# Replacements in a nanobody against an Enterococcus leucine-rich repeat protein

Target, an Enterococcus leucine-rich repeat domain-containing protein or part of it: MNTELENILTSEIDPLVSTFITRVVEPENQTAIQIKDRNLERCLKEHFGLSENEPITDKHMESLIVLDVSNQEIADLSGMEHAKNIENFRFNNNRVSDLSPLGELPNIKIIGADSNQISSLETLKDCPFT

Starting nanobody (VHH): QVQLVESGGGLVQAGGSLRLSCAVSGRTLGINLVGWFRQAPGKEREFVAGIFWISGRPYVADSAKGRFTISRDNAKNSVYLQMDSLKPEDTALYYCAAILNSGLYPYDTAENYDYWGQGTQVTVSS

Here is the predicted structure of the unmutated complex.
Amino acid sequence: MNTELENILTSEIDPLVSTFITRVVEPENQTAIQIKDRNLERCLKEHFGLSENEPITDKHMESLIVLDVSNQEIADLSGMEHAKNIENFRFNNNRVSDLSPLGELPNIKIIGADSNQISSLETLKDCPFT
Amino acid sequence: QVQLVESGGGLVQAGGSLRLSCAVSGRTLGINLVGWFRQAPGKEREFVAGIFWISGRPYVADSAKGRFTISRDNAKNSVYLQMDSLKPEDTALYYCAAILNSGLYPYDTAENYDYWGQGTQVTVSS
Repeated sequence: MNTELENILTSEIDPLVSTFITRVVEPENQTAIQIKDRNLERCLKEHFGLSENEPITDKHMESLIVLDVSNQEIADLSGMEHAKNIENFRFNNNRVSDLSPLGELPNIKIIGADSNQISSLETLKDCPFT
Repeated sequence: QVQLVESGGGLVQAGGSLRLSCAVSGRTLGINLVGWFRQAPGKEREFVAGIFWISGRPYVADSAKGRFTISRDNAKNSVYLQMDSLKPEDTALYYCAAILNSGLYPYDTAENYDYWGQGTQVTVSS
């Protein structure tokens, strides 16, 4: 239980209200994820409503089902391996050459990878793509 | 499928307070934002407030700033709209809605929301 908010409020508030407030937040088990490409990082932070100083976490990445980061000058998909539930991922018109971050994603159904620098599709042999 | 069930509406005197609840259930993976809209008779749905599902960052419409607060209870998968200093103009059917993440879309535009509750009536008497 995070007690800092609790301490501030209990000094001036009815015990029943204080009990209600103490149920406000349980700390989440979250692990910061390194997103190497700065443009990909920016897109993900905008998507999640995060400020520049807030980390992208494994919980954020796991929440992704559909993501479109086309036309963003992205060169490196490192970090996308944490998007374990992603089904539809579009990154058309970027500068990506290495698809290895996508190779173990079990739920991929649609990939939009047109107009990139991809020379091998081996990573995606079990996935549909455009 | 995501289900959204609103509660907490009712009749209240001007200047009073209500707390609306939105219980979020079903397949919640992929929800990016949960928001509240309201619709008065003869008017279009109007964005009131939203909260990013994972980060908990709130976004409140200008008309509601200073009077309404949006929050989330992670343990109950619930979103709350605390409405203080209520005015007769706040009388409306209040809807909870959710965006499934897919891109960078305006949060205050009803057409971008994928799931909707059935609404809870708030009536503020003068």

The target site includes helical residues such as C43, E46, H47, F48, H60 and S63, a strand from V66 to D68, and loop residues including E54, I65 and E87. Numbering is sequential along each chain, not by an antibody scheme.

All structures and outcomes here are computed, so real binding may differ. Each design makes replacements in the binder and is compared with its parent, the best design so far. The first parent is the starting nanobody, which has no reliably predicted placement.

## I to L at position 54, Y to R at 107

Q: Could these replacements cost the binder some grip on the target?

A: No, the predicted grip tightens, and this becomes the parent. The binder now settles into place, with L54 in CDR2 against target F48 and H60, and R107 in CDR3 hydrogen-bonding to the backbone of target E46. Leucine plausibly suits those rings, and arginine an acidic neighbourhood, but their contributions cannot be separated.

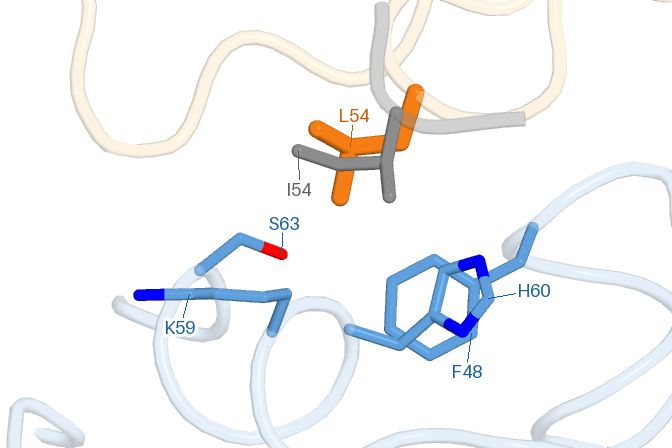
I to L at 54 near target F48 and H60, with the old side chain gray, the new one orange and target residues blue. The close-ups each come from a single predicted structure, whose polar contacts are dashed; the discussion ignores those that don't recur across predictions.

## S to D at position 55, L to I at 100, L to M at 104

Q: Does this version have better predicted binding than the parent?

A: Yes, predicted binding improves, and all three replacements stay. In CDR3, I100 reaches target V66, where leucine had no lasting contact. M104 keeps target Q72 and trades E46 for C43. In CDR2, D55 gives up serine's hydrogen bond to the target F48 backbone, while binder L29 leaves target N85. The new nonpolar pairings may outweigh these losses.

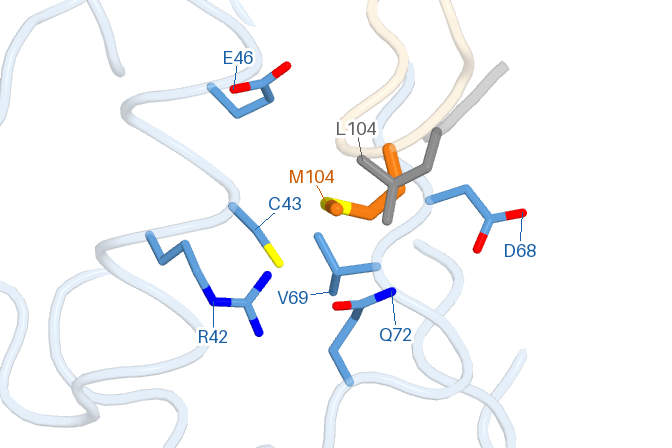
L to M at 104 near target C43, E46 and Q72.

## R to K at position 57

Q: How would you characterise this replacement's effect on binding?

A: Favourable: modelled binding improves, so K57 is kept. This CDR2 lysine preserves the salt bridge to target E54 but loses arginine's packing and backbone hydrogen bond at target G49. Binder D55 gains a hydrogen bond to target H60, suggesting that the smaller charged group lets the loop settle better.

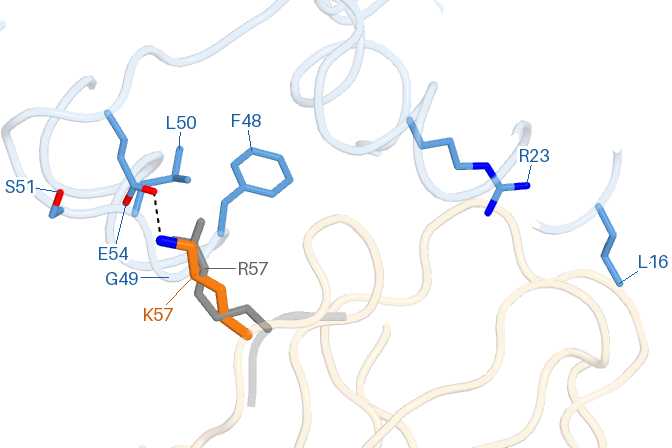
R to K at 57 near target G49 and E54.

## N to G at position 32, G to S at 103, Y to I at 105

Q: I'm deciding whether to order this variant. Should it bind better or worse than the parent?

A: Better, by prediction, and it becomes the parent. In CDR1, asparagine packed and hydrogen-bonded at target H47, which G32 only brushes. CDR3 takes over: S103 rests on H47 and hydrogen-bonds to the target C43 backbone, while binder S102 gains a bond to the H47 backbone. Positions 103 and 105 give up faint contact with target D68, leaving I105 without a steady partner. Binder D55 also packs against target H60. Removing asparagine may make room for the serines, though no replacement is isolated.

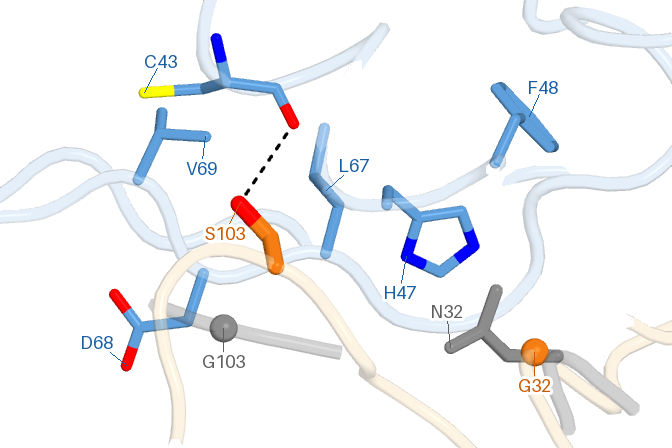
G to S at 103 and N to G at 32 near target C43 and H47.

## G to I at position 30, N to I at 101

Q: Could these isoleucines weaken the binder's hold?

A: Yes, the predicted hold loosens sharply, and the parent stays. No dependable placement remains. G30 in CDR1 skimmed target S63 and I65, and N101 in CDR3 lay against target L67. Branched side chains may crowd either spot.

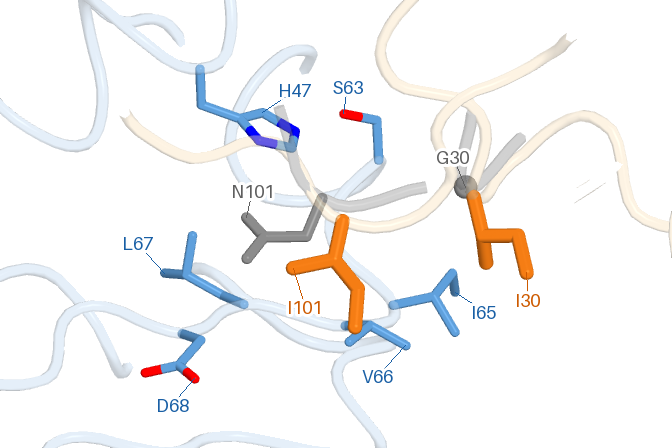
N to I at 101 and G to I at 30, overlaid on the parent's pose near target S63, I65 and L67.

## D to E at position 55, N to S at 101

Q: Compared with the parent, is binding expected to improve?

A: No, predicted binding declines greatly, and both replacements are dropped. The binder shifts. E55 still hydrogen-bonds to target H60, but packs against target L50 and approaches the like charge of target E54. S101 loses target L67, only grazing H47 and V66, and binder S102 loses its bond to the H47 backbone. Repulsion and lost packing may outweigh new contacts from binder L54 and K57.

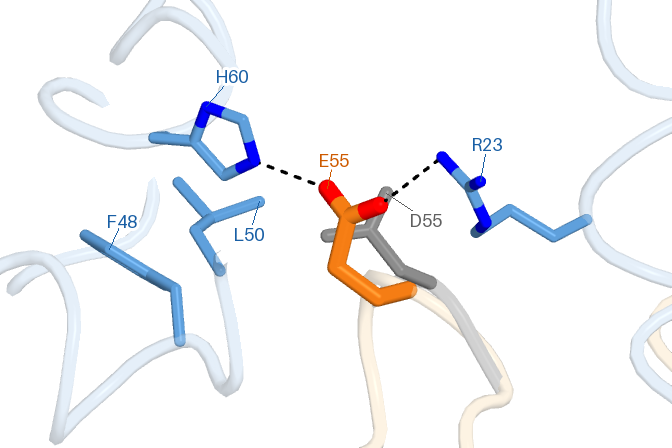
D to E at 55 near target L50 and H60, with the parent overlaid on the new pose.

## N to Y at position 101, S to G at 102, M to G at 104

Q: What effect do these CDR3 replacements have on binding?

A: Very unfavourable: modelled binding suffers greatly, so the parent stands. The model cannot place this binder reliably. In the parent, N101 meets target L67, S102 hydrogen-bonds to target H47, and M104 lies against target C43 and E46. The glycines remove side chains and may slacken the loop, while tyrosine may be too bulky.

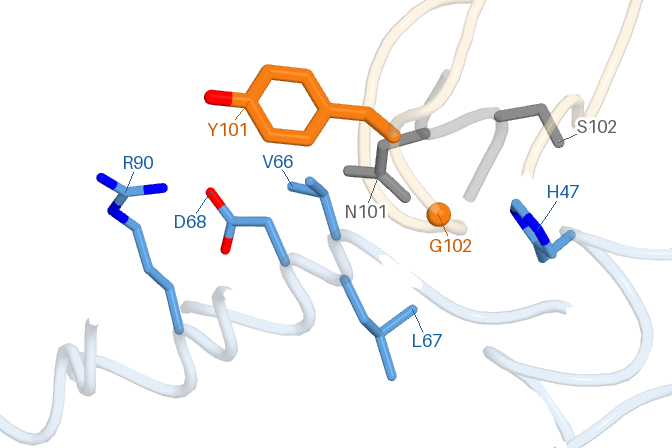
N to Y at 101 and S to G at 102 near target H47 and L67.

## G to P at position 30

Q: Is this variant a better or worse one to order?

A: Much worse in predicted binding, so G30 stays. Proline packs against target I65, which glycine only skimmed, but the binder shifts. Binder R27 loses its salt bridge to target E87, L29 leaves target S63, and D55 stops packing on target H60. New packing by binder F52 and L54 does not compensate. CDR1 probably needs glycine's small size or backbone freedom here.

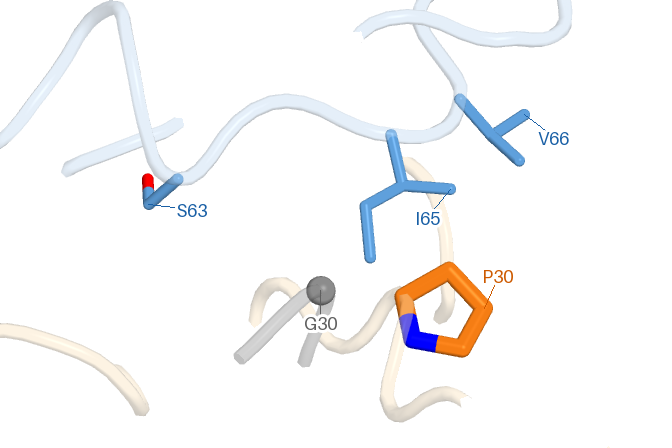
G to P at 30 near target S63 and I65.

## G to L at position 32

Q: Could this leucine cost the binder some grip?

A: Yes, the modelled grip loosens greatly, and G32 is retained. Leucine fills space against target H47 and F48, and binder L54 and R107 gain contacts. However, binder S102 loses its bond to the target H47 backbone, I100 leaves target V66, and L29 leaves target S63. A side chain here appears to displace more useful contacts, consistent with the earlier gain when asparagine was removed.

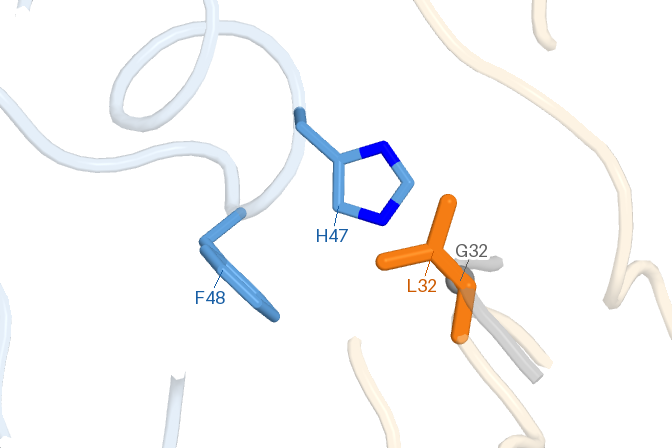
G to L at 32 near target H47 and F48.

## R to D at position 27, L to H at 29, N to Q at 101

Q: Does this version improve on the parent's predicted binding?

A: No, predicted binding falls steeply, and the design is set aside. It finds no convincing placement. In CDR1, R27 packed on target I65 and paired with target E87, which aspartate would be expected to repel. Histidine changes the shape that L29 presented to target S63, and glutamine lengthens the side chain beside target L67. Any of these could contribute.

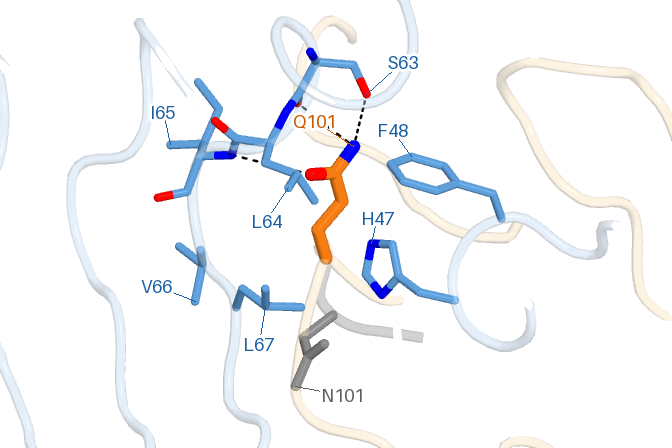
N to Q at 101 near target V66 and L67.

## D to L at position 55, S to L at 103

Q: How do these leucines affect binding?

A: Very unfavourably: computed binding suffers, and neither is kept. The binder's placement becomes uncertain. Leucine's side chain can reproduce neither the hydrogen bond from D55 to target H60 nor that from S103 to the target C43 backbone. It may also be too large at 103, beside target H47.

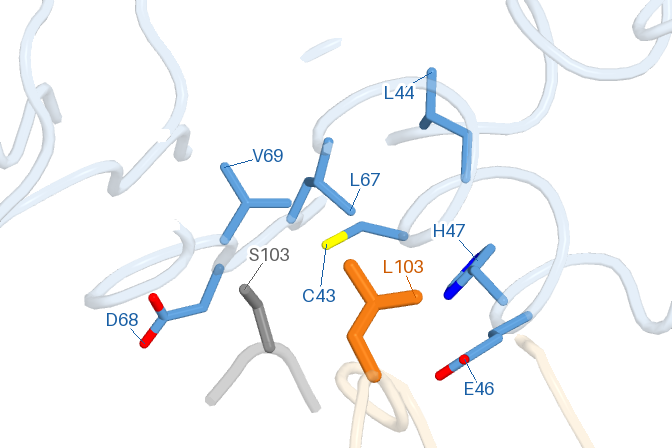
S to L at 103 near target C43 and H47.

## L to I at position 29, M to N at 104, R to L at 107

Q: If I order this variant, should I expect better or worse binding?

A: Far worse, according to the prediction, so the parent remains. No trustworthy arrangement emerges. Isoleucine moves the branch of the side chain that met target S63, and asparagine is shorter and more polar than the methionine on target C43 and E46. Leucine at 107 removes the charged group that hydrogen-bonded to the E46 backbone. The damage may be shared.

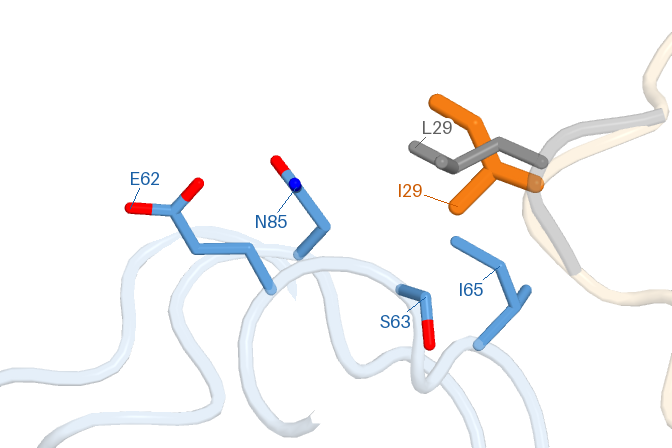
L to I at 29, overlaid on the parent's pose near target S63 and I65.

## F to Y at position 52, R to F at 107

Q: Could these aromatic replacements loosen the binder's hold?

A: Yes, the predicted hold is much looser, and both are discarded. The binder has no settled placement. F52 in CDR2 lay against target F48 and G49, where an added hydroxyl may not fit. F107 lacks arginine's charge and hydrogen-bond donors near target E46, so tyrosine cannot be blamed alone.

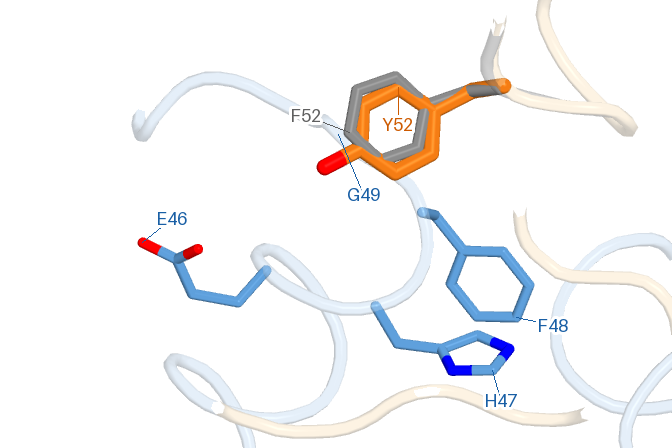
F to Y at 52, overlaid on the parent's pose near target F48 and G49.

## R to T at position 27, S to I at 103

Q: Is binding expected to be stronger than the parent's?

A: No, predicted binding is far weaker, and the parent is unchanged. Again the placement is unreliable. Threonine cannot form arginine's salt bridge to target E87. Isoleucine replaces the small hydroxyl-bearing side chain at target C43 and H47 with nonpolar bulk. Either loss could unseat the binder.

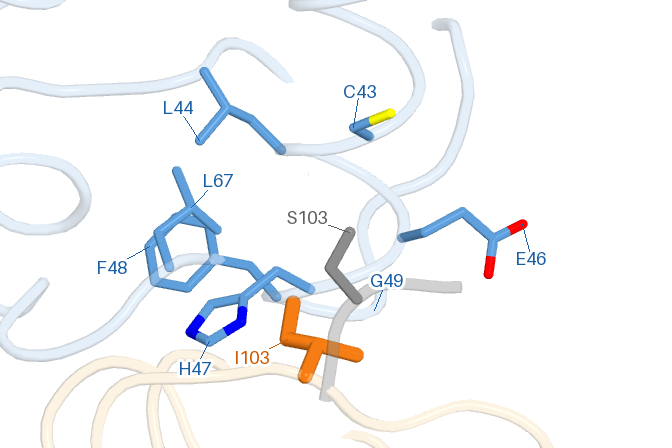
S to I at 103, overlaid on the parent's pose near target C43 and H47.

## S to D at position 102, S to H at 103, M to I at 104

Q: How would you describe these replacements' effect on binding?

A: Strongly unfavourable: modelled binding drops, and none carries forward. D102 loses the hydrogen bonds to target H47 and only brushes H47, V66 and D68. H103 packs against target C43 without serine's bond, and I104 moves from target C43 and E46 to D68. Binder F52, K57 and N101 gain contacts, but these apparently cannot replace the serines' network.

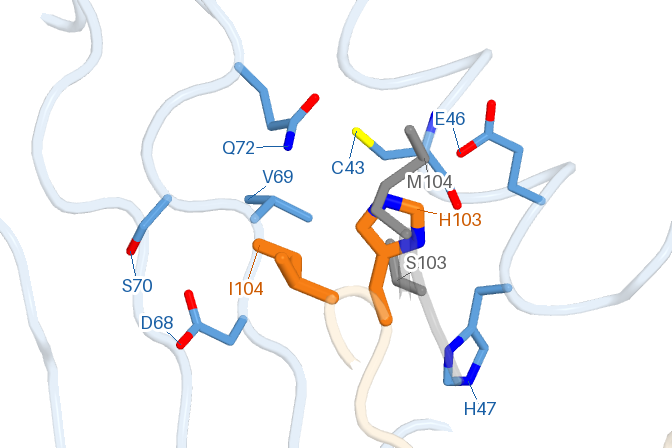
S to H at 103 and M to I at 104 near target C43, H47 and D68.

## G to N at position 30, I to L at 100, S to V at 103

Q: Would this variant be a better or worse order than the parent?

A: Worse; predicted binding drops heavily, so the parent is retained. N30 packs against target I65, but L100 exchanges target V66 for a glancing touch on H47. V103 fits against target C43 and H47 without serine's hydrogen bond. Binder L54 gains target F48, while L29 and D55 lose packing on target S63 and H60. Packing alone seems a poor substitute at 103, though the other replacements may contribute.

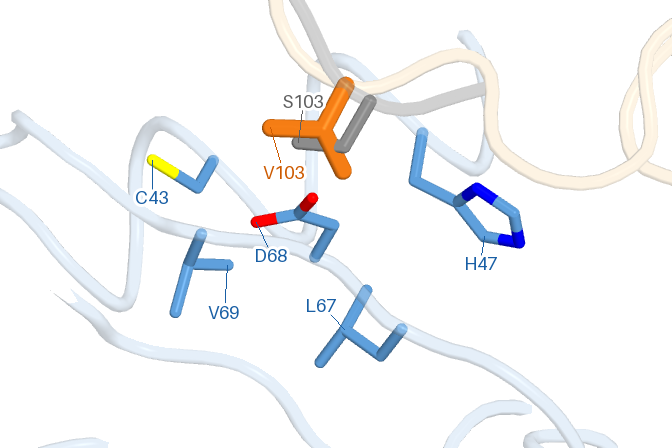
S to V at 103 near target C43 and H47.

## I to R at position 100, R to K at 107

Q: Could these replacements cost the binder some grip?

A: No, the predicted grip tightens, and both are kept. R100 still packs against target V66, presumably through its hydrocarbon stem. K107 exchanges arginine's backbone hydrogen bond for a salt bridge with target E46. Binder G30 gains a backbone-to-backbone hydrogen bond with target S63, and binder F52 and L54 add packing on target H47 and F48 respectively. Charge pairing and closer seating may both help.

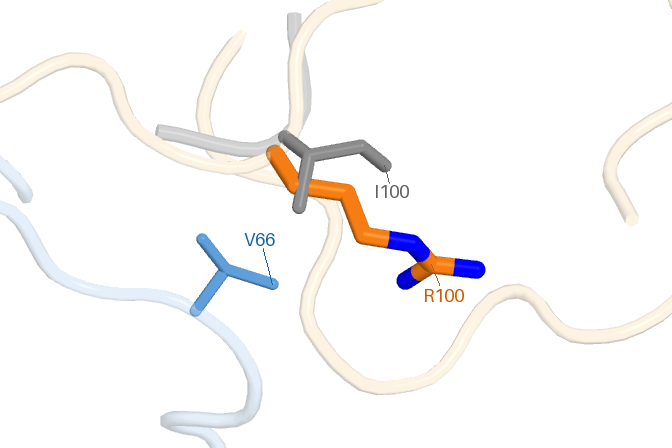
I to R at 100 near target V66.

## What this target wants from a binder

The last design is the best overall, with a confidently modelled interface and far better predicted binding than the start.

Final nanobody: QVQLVESGGGLVQAGGSLRLSCAVSGRTLGIGLVGWFRQAPGKEREFVAGIFWLDGKPYVADSAKGRFTISRDNAKNSVYLQMDSLKPEDTALYYCAAIRNSSMIPKDTAENYDYWGQGTQVTVSS

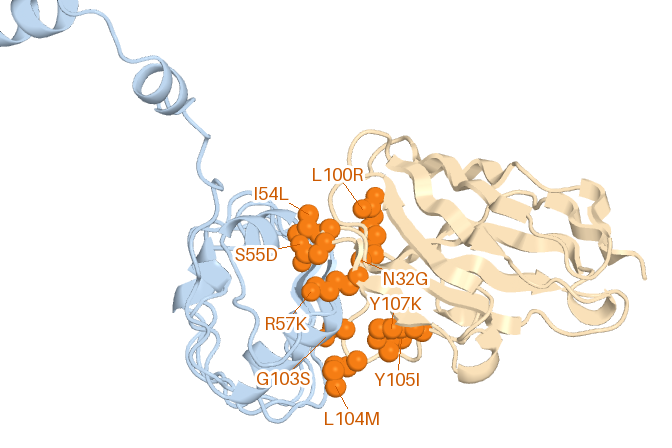
The final complex, with the target pale blue, the binder pale orange and side chains that differ from the start as orange spheres.

In CDR3, the predictions favor small polar side chains: N101 along the target V66 to D68 strand, S102 hydrogen-bonding to target H47, and S103 to the target C43 backbone. R100 covers target V66, and flexible M104 spans target C43, E46 and Q72.

In CDR2, they favor nonpolar F52 and L54 around target F48, with short, acidic D55 at target H60. In CDR1, they favor L29 against target S63 and I65, and glycines at 30 and 32. Positive charges at binder positions 27, 57 and 107 meet target E87, E54 and E46 respectively.

The clearest things to avoid are proline at 30 and leucine at 32, each predicted to harm binding on its own despite adding packing. The predictions also argue against enlarging S103, replacing N101, S102 or D55, and removing the positive charge at 27 or 107, although those replacements are only seen in combination with others.